# A nanobody against a multi-ubiquitin domain-containing protein

A glutamine on a helix of the target, a multi-ubiquitin domain-containing protein from unclassified Nocardioides, touches three side chains of the starting nanobody at once. All structures here are computed, and every judgment about binding comes from a prediction of the interface rather than a measurement.

Target sequence: MTATATEKHTDDNDNNGNKGHPTKTFTLIINTRKTDWNKEQISYEDLVQIRFPGKVLDETEEVTIAYTRGPKENREGSLTAGRSVYVKNQMTFDVYLTIRS

Starting nanobody: QVQLQESGGGLVQAGGSLRLSCAASEHLSSSYAMGWFRQAPGKEREFVAAIFLSNGGTYYADSVKGRFTISRDNAKRTQYLQMSSLKPEDTAVYYCAAWRILRRRTSGDSGYYWGQGTQVTVSS

The predicted pose of the binder on its target:
Amino acid sequence: MTATATEKHTDDNDNNGNKGHPTKTFTLIINTRKTDWNKEQISYEDLVQIRFPGKVLDETEEVTIAYTRGPKENREGSLTAGRSVYVKNQMTFDVYLTIRS
Amino acid sequence: QVQLQESGGGLVQAGGSLRLSCAASEHLSSSYAMGWFRQAPGKEREFVAAIFLSNGGTYYADSVKGRFTISRDNAKRTQYLQMSSLKPEDTAVYYCAAWRILRRRTSGDSGYYWGQGTQVTVSS
């Protein structure tokens, strides 16, 4: 039951020699699979689509997202609809679909 | 109702390139993603690529990463799929789609719009 971090953190640890390019690339772990991500934040909606491409959630469905290994400002917690978190390399997400009645 | 119109399919040799286009008849809100699915004979329809209308973020199936690029021209309400290094395994009907990524709807609609499909055939 961890609140979603909204802290802006401009200092990053991307020192992989990507200085001449406009984007940074992170390796995220989503349900044990490595995924390349090129943005400093990732949203609930991004993760739903990465895990379930093309999914439209109906009113009986809920996606629960938990994260660990995040940056200092949001090391671990839950990510809810309409929210985003900052990422770092090897940040880990668990994305689960459940049916509610 | 939004209608999606694909174009650009055809026959191409392995190693070749094609560019698919999909025009929307109306403006789609930022609560949607647009993208492509494909279906080969006897197979299930599979995801190919998506672009989020909110932020322009892109996402690709593993089978096409590095070979396909999705983009969008918002002024023309058109998205594009640039396909390069095509393989016979890419042969399929390609469907343009738009789907709602925000859930807060209570209507009975499915939240999907589909084009009619365009055939891509890659010969060896």

That glutamine is Gln49, and its binder partners are Phe52 in CDR2 and Trp99 and Ile101 in CDR3. Numbering is sequential along each chain, without an antibody scheme. Each candidate mutates the running best binder and replaces it only by ranking higher.

## CDR3 and the target loop

What does phenylalanine in place of Ser110 do? The candidate ranks far lower than the starting design. The serine only grazes target Val56, and the mutant cannot be placed reliably on the target, so contacts do not explain the drop.

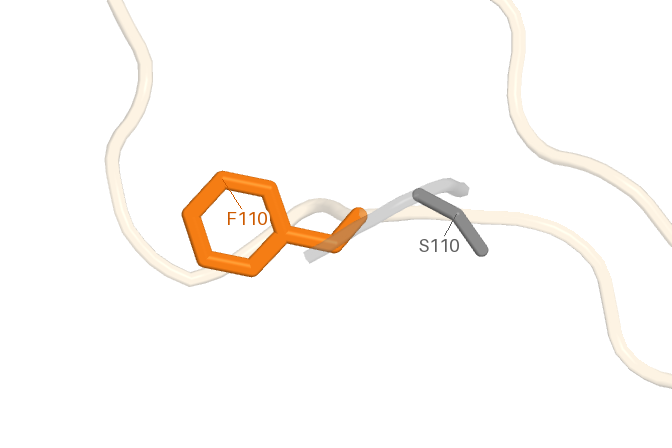
Phenylalanine (orange) in place of Ser110 (gray), overlaid on the earlier pose, with no target residue (blue in other close-ups) near enough to draw. Here and below, any dashes link polar atoms that lie close in one sampled model; some don't hold up in repeat predictions, and the text doesn't count them.

How does the binder fare with lysine in place of both Arg104 and Tyr112? It ranks higher and becomes the running best. Arg104 has no stable contact, whereas Lys104 rests against target Val56 and forms a backbone-to-backbone hydrogen bond with target Leu57. Lys112 retains part of the tyrosine's role, hydrogen-bonding to the target's Gly54 backbone and touching Val56. The new backbone pairing may help, but neither mutation is tested alone.

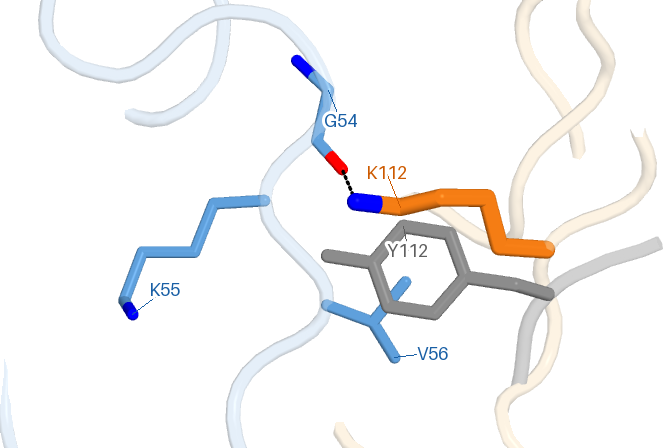
Lysine in place of Tyr112, beside target Gly54, Lys55 and Val56.

## The CDR2 turn

Does serine in place of Asn55 matter? The ranking is about level, so asparagine stays. Both small polar residues hydrogen-bond to target Asp46, which may be the main requirement here. A backbone hydrogen bond to target Lys39 disappears, as does binder Lys104's bond to target Leu57, while binder Phe52 gains contact with target Ile50.

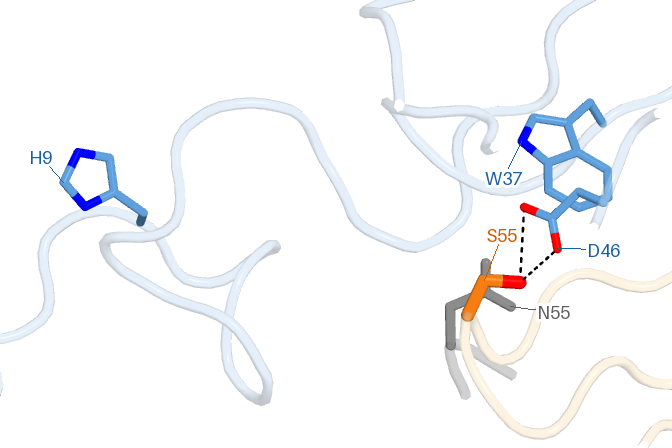
Serine in place of Asn55, with target His9, Trp37 and Asp46.

What follows from glutamine in place of Gly56? This candidate ranks far lower. Glycine brushes target Asn38 and Lys39, while glutamine finds no lasting partner. Binder Leu102 and Lys104 also lose their packing against target Glu45 and Val56, respectively. The turn may need glycine's small size or backbone freedom.

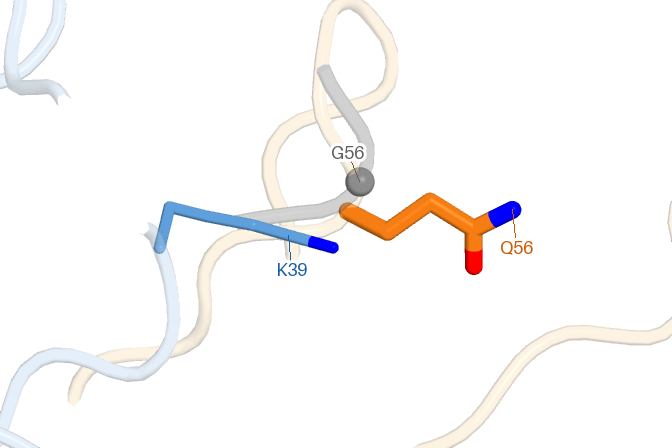
Glutamine in place of Gly56, near target Lys39.

## Across the target's helix and loop

What happens with glycine in place of Arg100 in CDR3? The rank hardly moves, and the mutation is not kept. Either residue only skims target Lys55 and Val56, suggesting that the long side chain adds little to the interface.

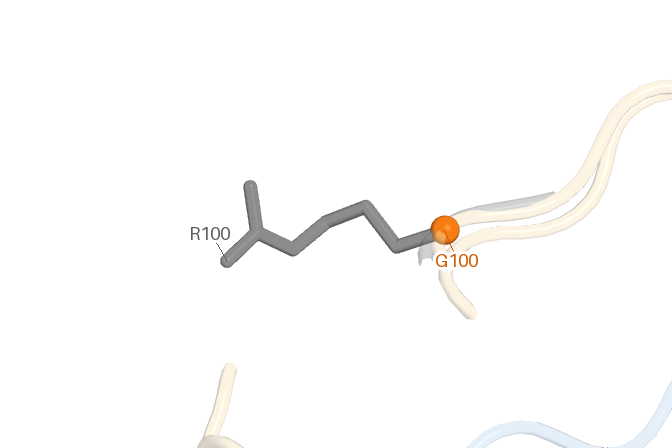
Glycine in place of Arg100, with no target residue near enough to draw.

How does leucine in place of Phe52 compare? It ranks far lower. The ring lies against target Trp37, Asp46 and Gln49, while leucine exchanges Trp37 for Glu45 and the pose moves. Binder Tyr59 gains a hydrogen bond to target Asp46 but leaves Thr35, and binder Arg103 loses contacts with target Leu57 and Asp58. A flat aromatic ring probably seats the binder in a way that a branched chain cannot.

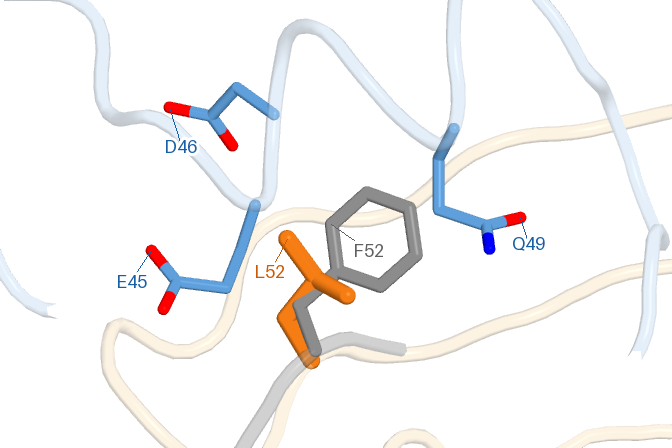
Leucine in place of Phe52, with target Glu45, Asp46 and Gln49 and the old binder overlaid on the new pose.

And serine in place of Lys104? The design ranks lower. Lysine's packing on target Val56 and backbone bond with Leu57 fade to glancing contacts, and the binder shifts. A long side chain may help hold the two backbones together.

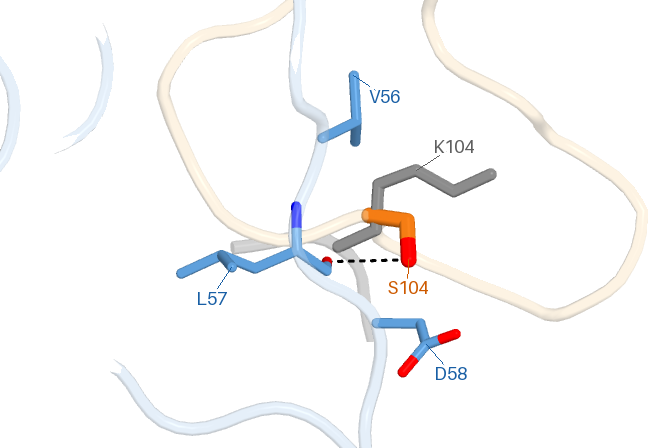
Serine in place of Lys104, beside target Val56, Leu57 and Asp58.

## CDR2 against the helix

Where does asparagine in place of Tyr59 land? It ranks higher and is carried forward. Tyrosine touches target Thr35 and Ile50, whereas asparagine touches only Ile50. A smaller residue may fit more comfortably, though the contacts alone do not explain the gain.

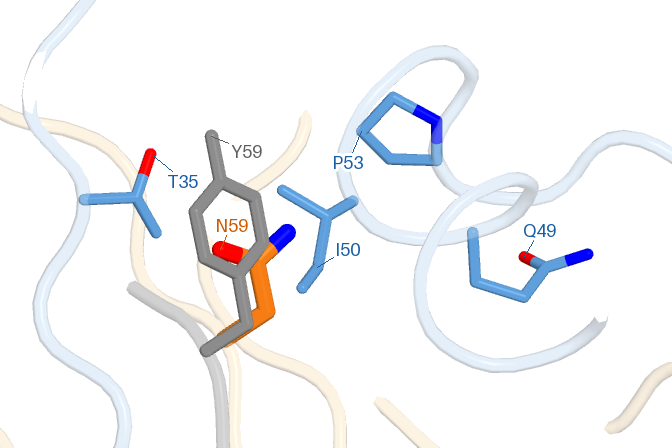
Asparagine in place of Tyr59, with target Thr35, Gln49, Ile50 and Pro53.

What about isoleucine in place of Asn55? The candidate ranks lower. Hydrogen bonds to target Lys39 and Asp46 give way to simple packing against Lys39, and binder Arg103 loses its contact with target Leu57 and salt bridge to Glu62. A nonpolar side chain cannot hydrogen-bond to the aspartate, which is a likely cost.

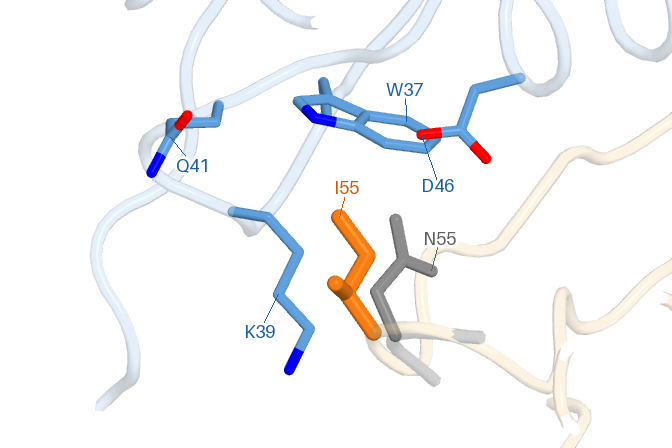
Isoleucine in place of Asn55, with target Trp37, Lys39, Gln41 and Asp46.

How does arginine in place of Asn55 fare? It ranks lower than the running best. The backbone bond to target Lys39 survives and the hydrogen bond to Asp46 becomes a salt bridge, but the binder changes position. Accommodating the long side chain may cost more than the charge pairing returns.

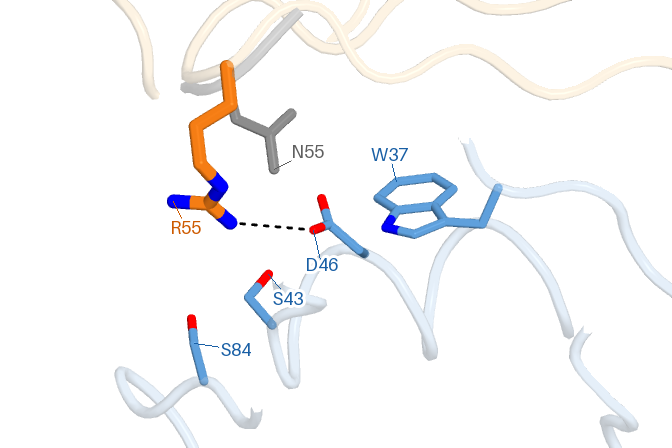
Arginine in place of Asn55, with target Trp37, Ser43, Asp46 and Ser84.

What is the effect of glutamate in place of Asn59? This design ranks far lower. Asparagine rests on target Ile50, but the mutant has no trustworthy pose for comparison. A charge beside that hydrophobic residue may be unfavorable, though this is a guess.

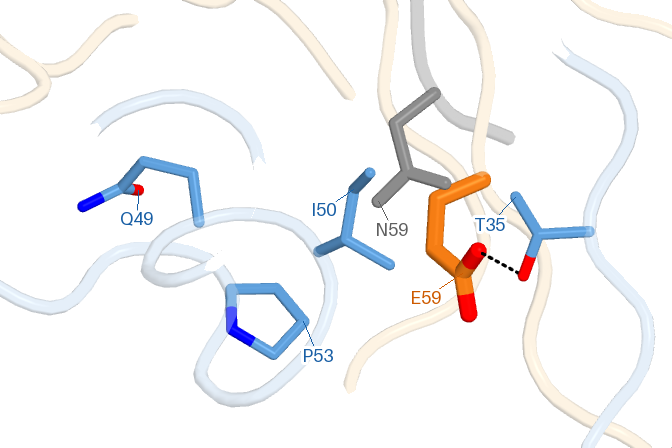
Glutamate in place of Asn59, with target Thr35, Gln49, Ile50 and Pro53.

## The face shared by CDR2 and CDR3

What comes of leucine in place of Phe52 together with lysine in place of Ser110? The pair ranks far lower. Leucine loses target Trp37 and Ile50 while picking up Glu45, and Lys110 lacks even serine's light touch on target Val56. CDR3 contacts also change, with binder Ile101 trading target Gln49 for Val48. The leucine is damaging alone, so the lysine's share is unclear.

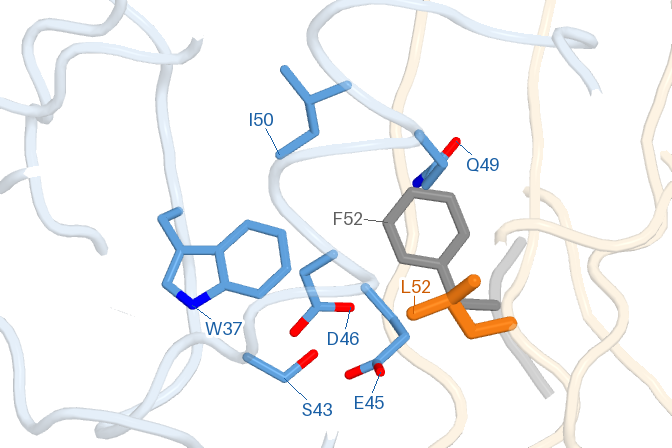
Leucine in place of Phe52, with target Trp37, Glu45, Asp46, Gln49 and Ile50.

How do tyrosine in place of Asn55 and aspartate in place of Gly56 perform? Together they rank far lower. Tyrosine still hydrogen-bonds to target Asp46, but both positions lose touch with target Lys39. Binder Phe52 also leaves target Trp37, and binder Ile101 leaves target Glu45. Added bulk, added charge or the missing glycine could each be responsible.

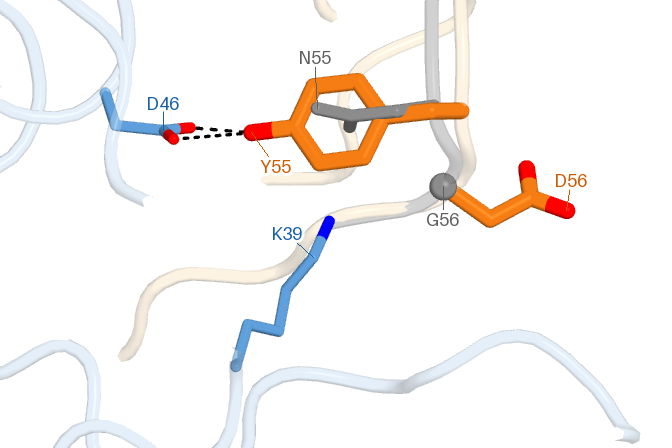
Tyrosine in place of Asn55 and aspartate in place of Gly56, with target Lys39 and Asp46 and the old binder overlaid on the new pose.

Does methionine in place of Ile101 change anything? The candidate ranks higher and becomes the running best. Both residues lie against target Glu45 and Gln49, so no new partner accounts for the gain. Flexible, unbranched methionine may follow the helix surface more closely.

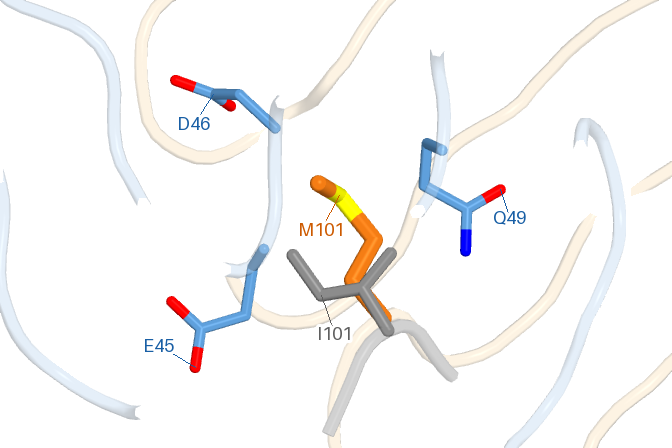
Methionine in place of Ile101, beside target Glu45, Asp46 and Gln49.

What about serine in place of Gly57 with arginine in place of Lys104? The combination ranks lower. Serine settles against target Trp37, where glycine only brushes Trp37 and Lys39. Arginine repeats lysine's contacts with target Val56, Leu57 and Asp58. These contacts leave the decline unexplained, and neither mutation can be singled out.

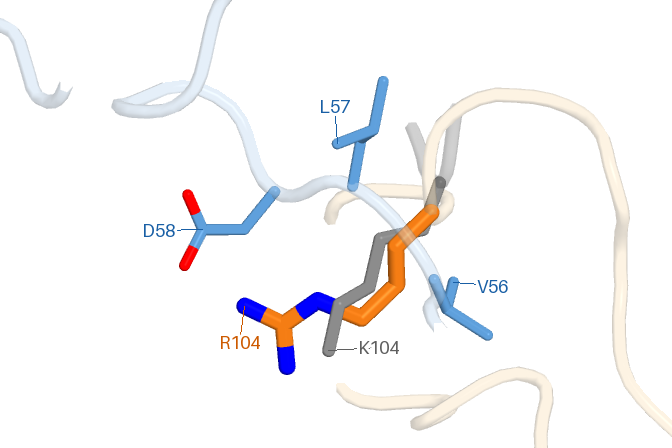
Arginine in place of Lys104, beside target Val56, Leu57 and Asp58.

With binder Met101 present, how does leucine in place of Phe52 do? It ranks far lower once more. Leucine gives up target Trp37 and Ile50 for Glu45, and the pose is displaced. Binder Asn55 gains a hydrogen bond to target Ser43, but binder Trp99 and Arg103 lose contacts along the target loop. The ring again appears to position more than its own CDR.

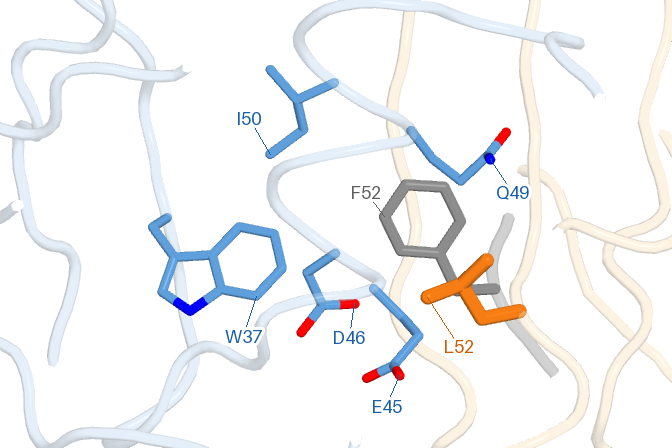
Leucine in place of Phe52, with target Trp37, Glu45, Asp46, Gln49 and Ile50.

## The whole interface

The best design overall carries asparagine in place of Tyr59, methionine in place of Ile101, and lysine in place of both Arg104 and Tyr112. It ranks far higher than the start, and its interface is predicted with confidence.

Final nanobody: QVQLQESGGGLVQAGGSLRLSCAASEHLSSSYAMGWFRQAPGKEREFVAAIFLSNGGTNYADSVKGRFTISRDNAKRTQYLQMSSLKPEDTAVYYCAAWRMLRKRTSGDSGKYWGQGTQVTVSS

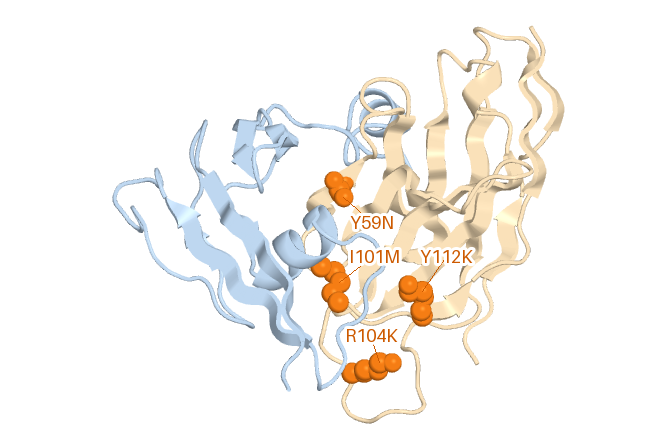
The final complex, with the target pale blue, the binder pale orange and the side chains that differ from the start as orange spheres.

Around the target's helix, the predictions favor an aromatic ring at binder position 52, where phenylalanine spans target Trp37, Asp46, Gln49 and Ile50. They also favor a small hydrogen-bond donor at 55 facing target Asp46, neutral asparagine at 59 against target Ile50, and flexible methionine at 101 over target Glu45 and Gln49.

Along the target's loop, the favored design hydrogen-bonds to exposed backbone through binder Arg103, Lys104 and Lys112, with lysine preferred to short serine at 104. Binder Phe47, Asp62, Trp99 and Leu102 add contacts with target Pro53, Arg33, Gln49 and Glu45, respectively, although no candidate tests these four positions or Arg103.

The predictions disfavor leucine at binder position 52, nonpolar or long side chains at 55, replacing Gly56, glutamate at 59 and phenylalanine at 110. They also caution against judging a mutation by one attractive contact, since even a new salt bridge can come with a shifted pose and weaker predicted binding.